# A minibinder for an Acidocella CHAP domain

The target is a CHAP domain-containing protein from Acidocella.

Target sequence: MAHFDKDKFAEYITAHVSKQRFGEGRCAHYVRMALAAAGMRPVTWPEPARLWGGTLLALGFIPVPAPNYVPQKGDIVVIQPVKAGEAGHIEGYNGKNWVSDFVQDDFWPSHMYAKAKPGFVVYRRAD

Starting binder: MKLSEEFLKRVAEVASELFKAGYRSNFIITDNMVYEEFGVDLSLDEVEQVIRYLKENGFKIYRQ

A model of the two together, with the target as the first chain:
């Protein structure tokens, strides 16, 4: 049975962000690499971030209820796009910040996302 | 609102300084760059105008 190493996930995702300020538009790739480093290797995965819920479920993550949510290291969030048809966003919690292809200063990856507050689902694995 | 050519040129200049040729931009990157560098809170349509201008000026754009 595969084990999710949450410490390795947090360390890897933080250390391997894009060199380009504000990321490079590859959030799902960076989360996938960190998942792999932490022992969570999906067989297949969708291109757009907005569809990653099914991939996380297949890896044994489960949705976390929104009321009174407190982030924990290793939590992963899938955020729907502000514009229909766009990729959306995926990010992981390192214990201090949400991280995607860049270290974010907020839950929302940009000011536009923070204003629109599109739907999201938080995923957690019980390891 | 339609963004001026002057503003769009300035954004492209800043983008060239921040992102070397061949680096990519997208909706989130564009929104963050304009907010942080210009202090401007763009609407969805305005971000689209910036993205279109950057694409026309040689930036590779992911739509996210």
């Amino acid at each position: 049975m595969a084990h999710f190493d949450k410490d390795k996930f947090a360390e890897y995702i933080t250390a391997h962000v894009s060199k380009q300020r504000f990321g490079e538009g590859r959030c799902a790739h960076y989360v996938r690499m960190a998942l792999a480093a932490a022992g969570m290797r999906p067989v297949t995965w969708p291109e757009p971030a907005r569809l990653w819920g099914g991939t996380l479920l297949a890896l044994g993550f489960i949705p976390v209820p929104a009321p009174n949510y407190v982030p924990q290291k290793g939590d992963i969030v899938v955020i729907q796009p502000v514009k229909a048809g766009e990729a959306g966003h995926i990010e992981g919690y390192n214990g201090k910040n949400w991280v995607s292809d860049f270290v974010q200063d907020d839950f929302w990856p940009s000011h536009m996302y923070a204003k629109a507050k599109p739907g999201f689902v938080v995923y957690r694995r019980a390891d | 609102m339609k963004l001026s050519e002057e503003f769009l040129k300035r954004v492209a200049e800043v983008a060239s300084e921040l992102f070397k040729a061949g680096y990519r931009s997208n909706f989130i990157i564009t929104d963050n760059m304009v907010y942080e560098e210009f202090g401007v809170d763009l609407s969805l349509d305005e971000v689209e105008q910036v993205i279109r201008y950057l694409k026309e000026n040689g930036f590779k754009i992911y739509r996210q």

Every structure and binding outcome described here is a computational prediction, not a measurement.

## The binder's loops and the target's Q20–R26 loop

The first mutant changes the binder's Y to K at position 23, T to V at position 30 and Y to V at position 62. Predicted binding is stronger, making this the running best. Position 23 gives up contact with target Q20, while position 30 stays off the interface. V62 now meets target G25, and binder R24 gains a hydrogen bond to the backbone of target E24. No single mutation can be credited.

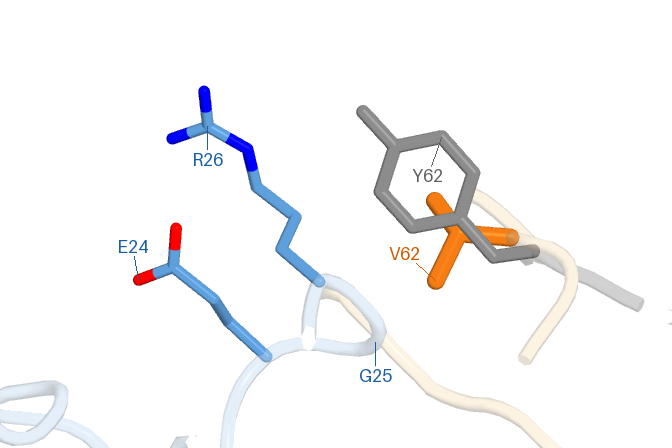
Y to V at position 62 near target E24, G25 and R26, with the old side chain gray, the new one orange and the target blue. In every panel, a dashed line is a polar contact in that particular model; the text goes by what most predictions agree on, which may be fewer bonds.

Changing R to K at position 24 and N to Q at position 26 is predicted to destabilize the complex. Q26 reaches target G25, but K24 loses arginine's hydrogen bonds with target Q20 and E24. Positive charge alone seems insufficient here, and the running best stands.

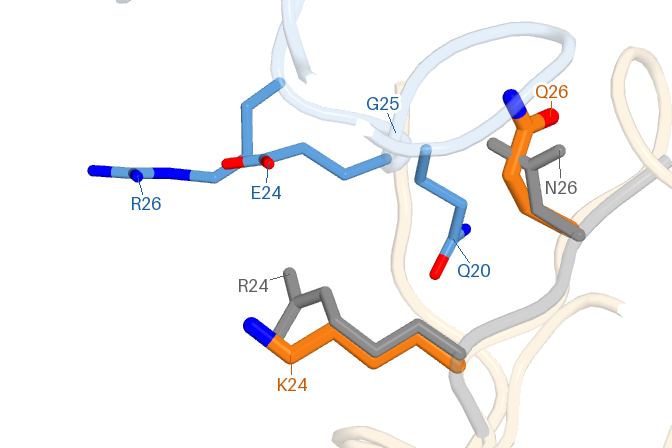
R to K at position 24 and N to Q at position 26, with target Q20, E24, G25 and R26.

## Helix 2 and the adjoining loop

With F to P at position 27, D to T at position 31 and V to I at position 62, predicted affinity decreases, so none is kept. Proline loses the ring's contacts with target K83 and E86. T31 still touches target S110 but lacks aspartate's hydrogen bonds to it and to the H111 and M112 backbone. Either loss could matter; I62 keeps valine's contact with target G25.

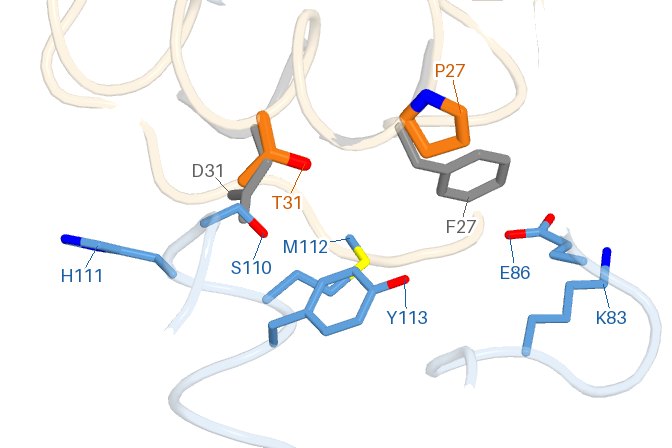
D to T at position 31 and F to P at position 27, with target K83, E86 and S110–Y113.

L to W at position 42, in the following loop, is computed to be unfavorable and is dropped. Both residues only graze target M112 and K115. Binder F27 gains contacts, but binder L44 and V47 leave target M112, suggesting that the bulky ring disturbs its neighbors.

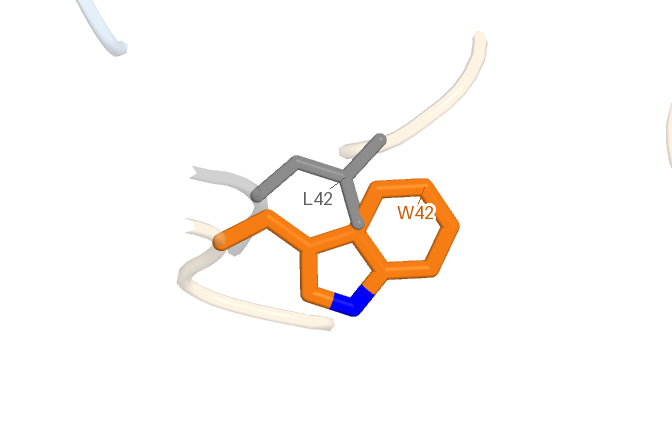
L to W at position 42, with no target residue close enough to be drawn.

I to S at position 29 is predicted to stabilize the complex and joins the running best. Isoleucine lies against target G23 and E24, whereas serine touches F22 and hydrogen-bonds to the backbone of F22 and G23. A small hydroxyl appears to suit this exposed backbone better than a branched hydrocarbon.

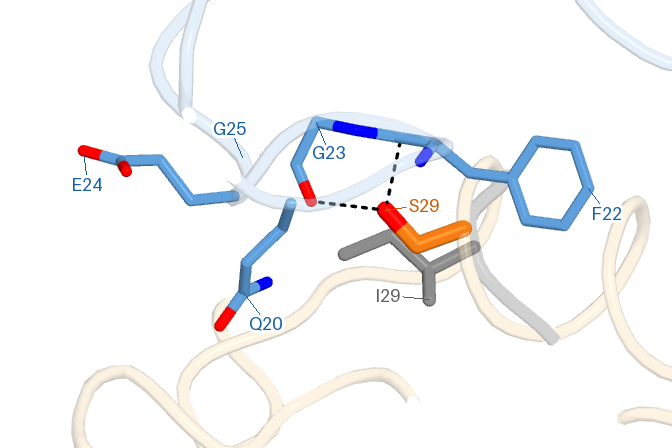
I to S at position 29, with target Q20 and F22–G25.

## The margins of the interface

The next mutant combines F to L at position 19, Y to L at position 35 and Q to N at position 64. Predicted binding is much weaker, and it is set aside. The leucines retain contact with target Q20 and H111, respectively, but the shorter N64 only skims G25. Binder R24 also loses target E24, and binder F27 loses Y113. The responsibility cannot be apportioned.

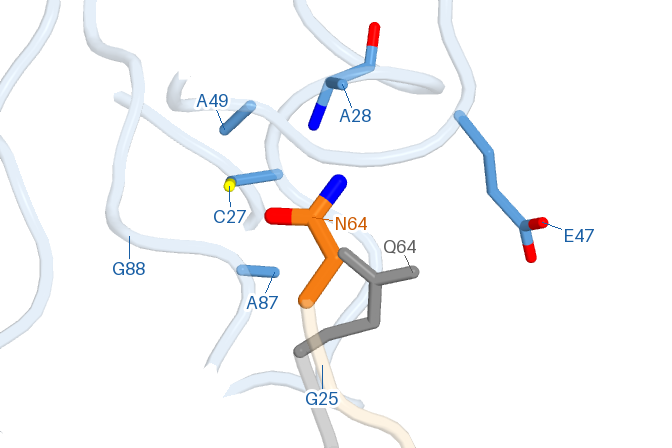
Q to N at position 64, with target residues including G25, C27, A87 and G88.

For L to Y at position 18, in helix 1, the predicted effect is negative, and leucine stays. Tyrosine reaches target R21 and F22, which leucine hardly contacts. However, binder F19 leaves target Q20, binder M33 leaves F22, and the salt bridge to R21 shifts from binder E37 to E36. The ring may displace as much as it adds.

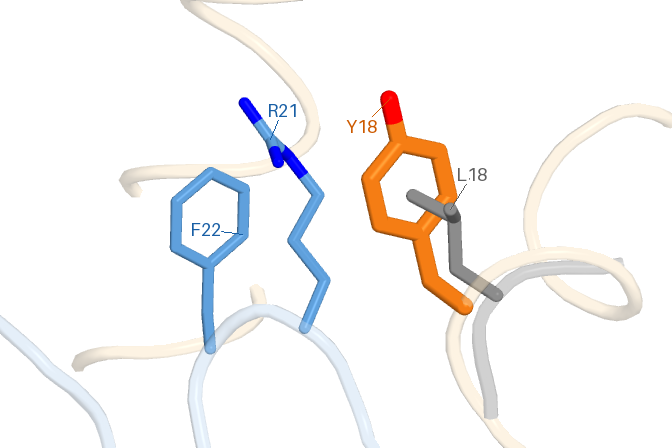
L to Y at position 18 beside target R21 and F22.

## The center of the interface and its surroundings

Replacing R with F at position 24 and N with R at position 26 is computed to be strongly unfavorable, and neither is retained. The model cannot place this mutant reliably. In the running best, R24 hydrogen-bonds with target Q20 and E24, and N26 rests against G25. Losing arginine's polar side chain is a plausible cause, though neither mutation is tested alone.

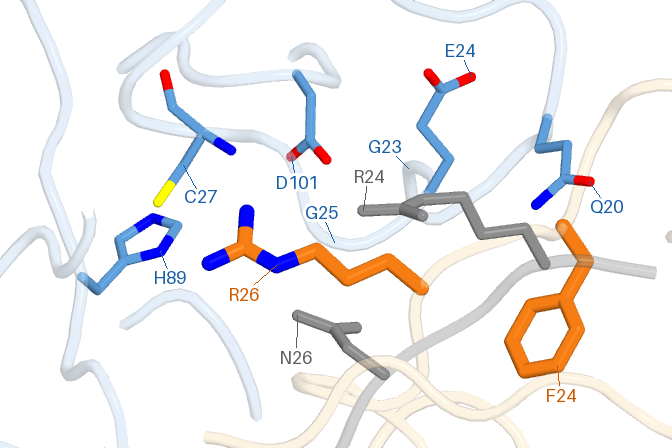
R to F at position 24 and N to R at position 26, laid onto the earlier design's pose near target Q20, G23, E24 and G25.

Predicted affinity decreases sharply with I to T at position 28, D to R at position 31 and L to I at position 44. No dependable binding arrangement emerges, and the running best stands. I28 normally nestles among target H89, F102, P109 and Y113, a site that threonine would probably fill poorly. Arginine cannot accept backbone hydrogen bonds as D31 does, and isoleucine could alter L44's fit against target V82 and M112.

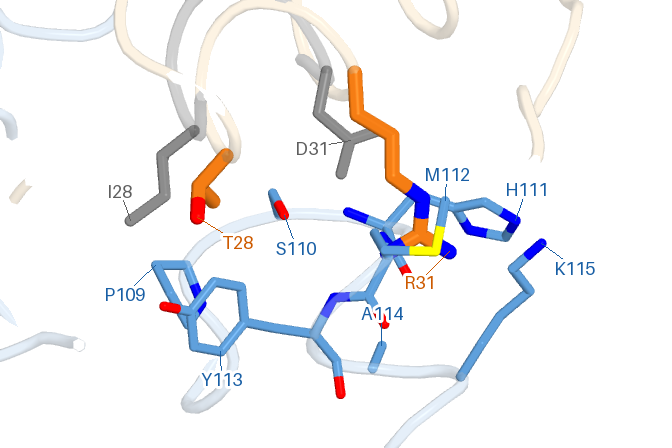
I to T at position 28 and D to R at position 31, laid onto the earlier design's pose beside target P109–K115.

## Around target F22 and the charged rim

The predicted effect of M to L at position 33 with E to K at position 36 is positive, and both enter the running best. L33 makes less contact with target F22 than methionine does. K36 preserves glutamate's contact with F22 and adds a salt bridge to target D105. Complementary charge is the likelier explanation, although the mutations are not separated.

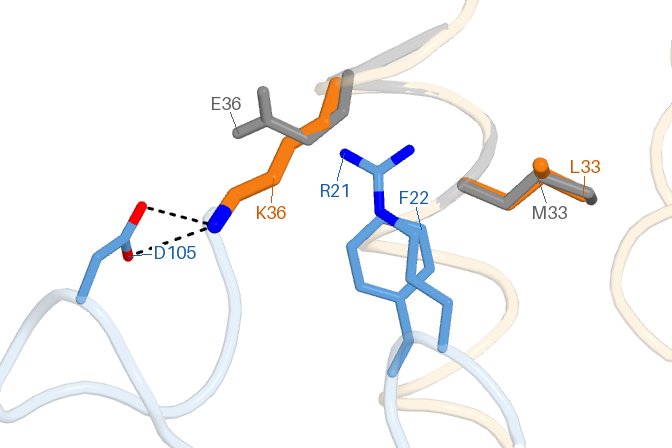
E to K at position 36 and M to L at position 33, with target R21, F22 and D105.

Pairing L to Y at position 18 with E to D at position 48 is predicted to destabilize the complex, so both are discarded. Y18 again meets target R21. D48, in helix 3, keeps the salt bridge to target K83 and avoids glutamate's closeness to the acidic E86. These contacts do not explain the decline, though it echoes the result for tyrosine alone.

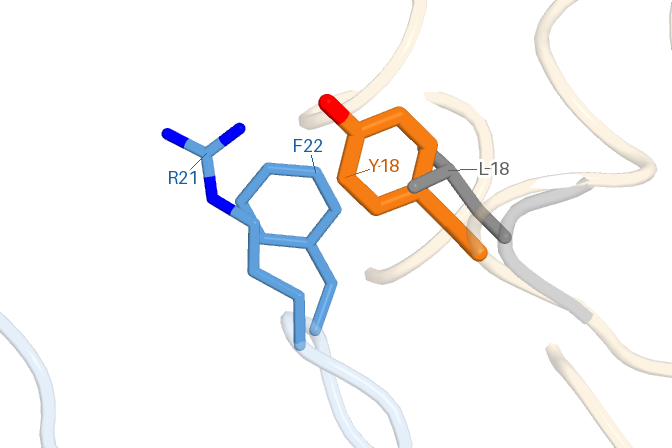
L to Y at position 18, from the mutant also carrying D48, near target R21 and F22.

When L to Y at position 18 accompanies F to L at position 38, predicted binding is essentially unchanged, and the running best remains. Y18 touches target R21, binder F19 leaves Q20, and binder K20 gains a backbone hydrogen bond to Q20. Neither residue at position 38 consistently contacts the target, so any compensation from it would be indirect.

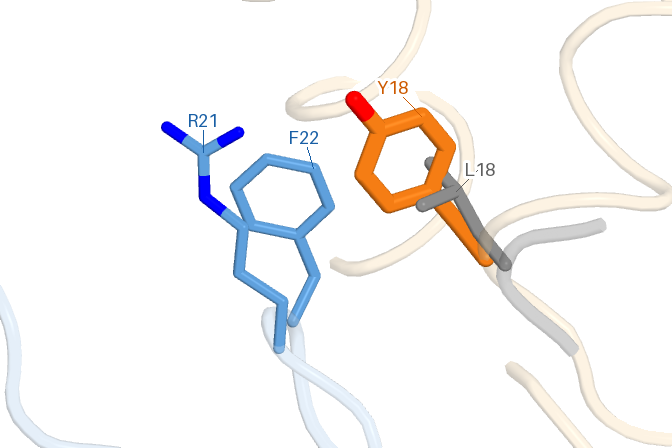
L to Y at position 18, from the mutant also carrying L38, near target R21 and F22.

## Helix 3 and the loops at its ends

Together, D to E at position 41, L to E at position 44 and Q to R at position 64 make predicted binding far weaker, and none is adopted. The mutant's placement is too uncertain to assign contacts. In the running best, D41 hydrogen-bonds to target H111 and pairs with K115, L44 covers M112, and Q64 lies against G25 and A87. Putting a charge against methionine may be costly, but all three are suspects.

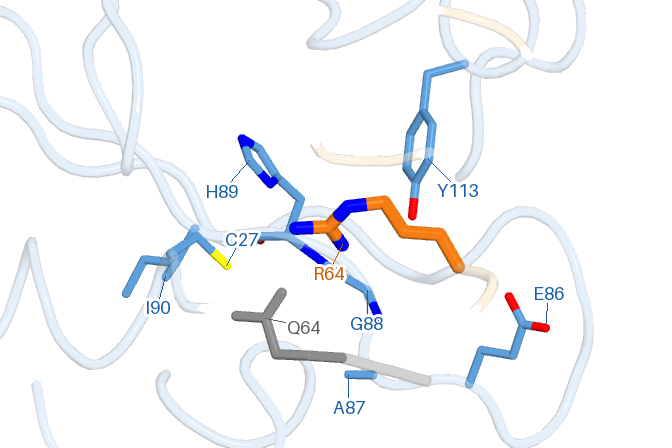
Q to R at position 64, laid onto the earlier design's pose near target C27, E86–I90 and Y113.

V to L at position 47 is computed to be unfavorable, so valine stays. Leucine makes fuller contact with target M112, but binder F27 loses M112 and V82 while gaining E86. The longer side chain may compete with F27 for the same hydrophobic surface.

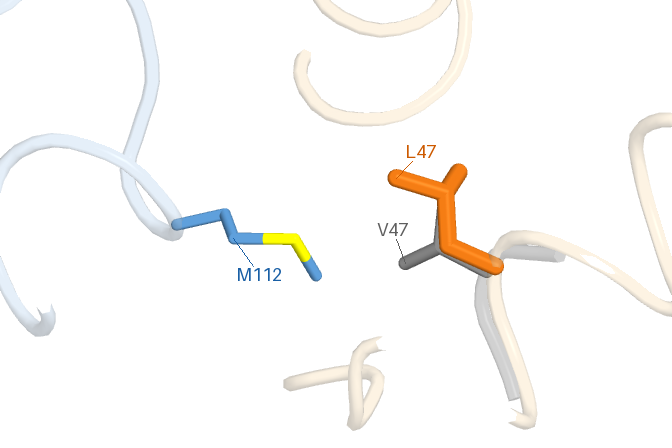
V to L at position 47 beside target M112.

## Positions facing target F22 and G25

With L to S at position 33, predicted affinity decreases greatly, and leucine is retained. Both only brush target F22, yet binder F19 loses target Q20, and binder R24 and S29 lose hydrogen bonds to the backbone of G25 and F22, respectively. A sizable nonpolar residue here, whether leucine or methionine, may support the binder's own shape.

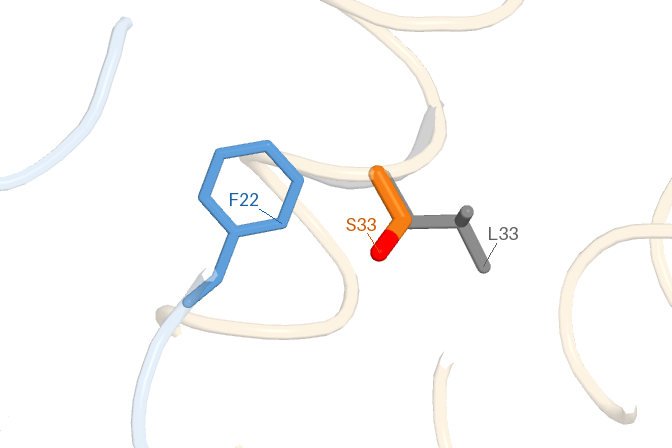
L to S at position 33 beside target F22.

N to E at position 32 with Q to K at position 64 is predicted to destabilize the complex severely, leaving no trustworthy binding geometry, and is rejected. N32 sits against target F22 and S110 and hydrogen-bonds to the P109 backbone, a bond that glutamate's side chain cannot ordinarily donate. Lysine might also disturb Q64's fit against target G25 and A87.

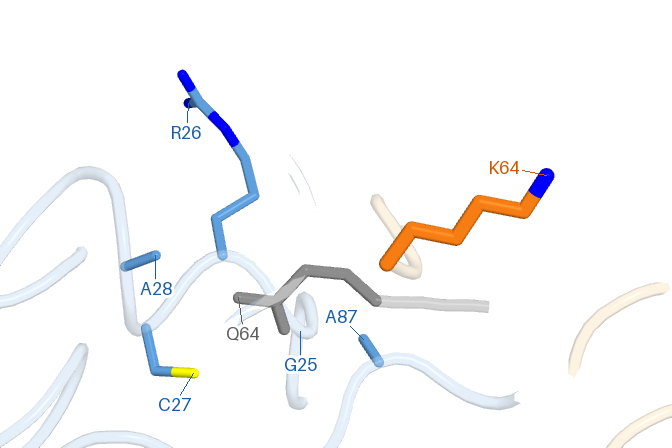
Q to K at position 64, with target G25–A28 and A87.

For V to D at position 62, the predicted effect is negative, and valine is kept. Both make only marginal contact with target G25, but aspartate also approaches the acidic E24. Binder R24 loses its hydrogen bonds to the backbone of target E24 and G25, perhaps because the added charge unsettles this region.

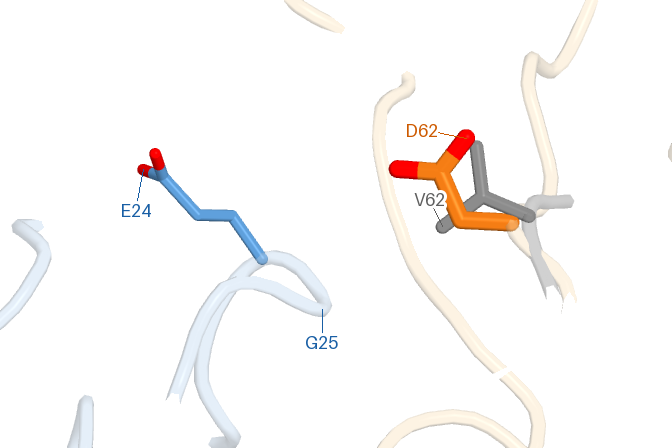
V to D at position 62 near target E24 and G25.

## What the target asks of a binder

The best design overall carries K23, S29, V30, L33, K36 and V62. Its predicted binding is much stronger than the starting binder's, and its interface is modelled with confidence.

Final binder: MKLSEEFLKRVAEVASELFKAGKRSNFISVDNLVYKEFGVDLSLDEVEQVIRYLKENGFKIVRQ

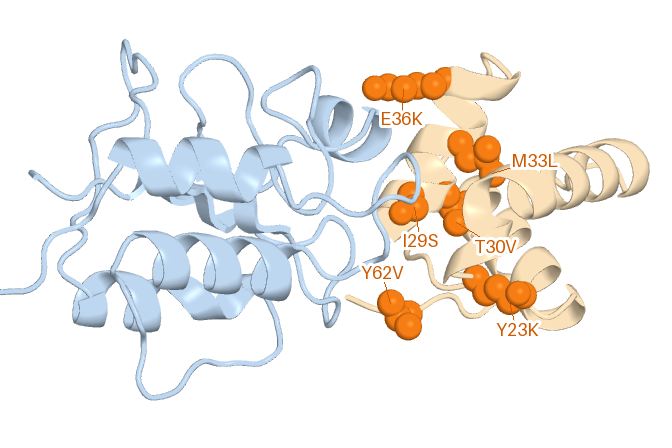
The whole final complex, with the target pale blue, the binder pale orange and side chains that differ from the start as orange spheres.

The predictions favor an interface centered on binder helix 2. Hydrophobic F27 and I28, with L44 from helix 3, cover the target surface around V82, F102, M112 and Y113. Polar residues meet the target's backbone: R24 at E24 and G25, a small hydroxyl at position 29 at F22 and G23, N32 at P109, and D31 at H111 and M112. At the rim, binder K36, E37, D41 and E48 complement target D105, R21, K115 and K83, respectively.

The predictions disfavor extra bulk at positions 42 and 47, serine at 33 and aspartate at 62, and show no benefit from tyrosine at 18. They also favor keeping R24, D31, L44 and Q64, although those are replaced only alongside other mutations. A new contact appears worthwhile mainly when it leaves the central ones intact.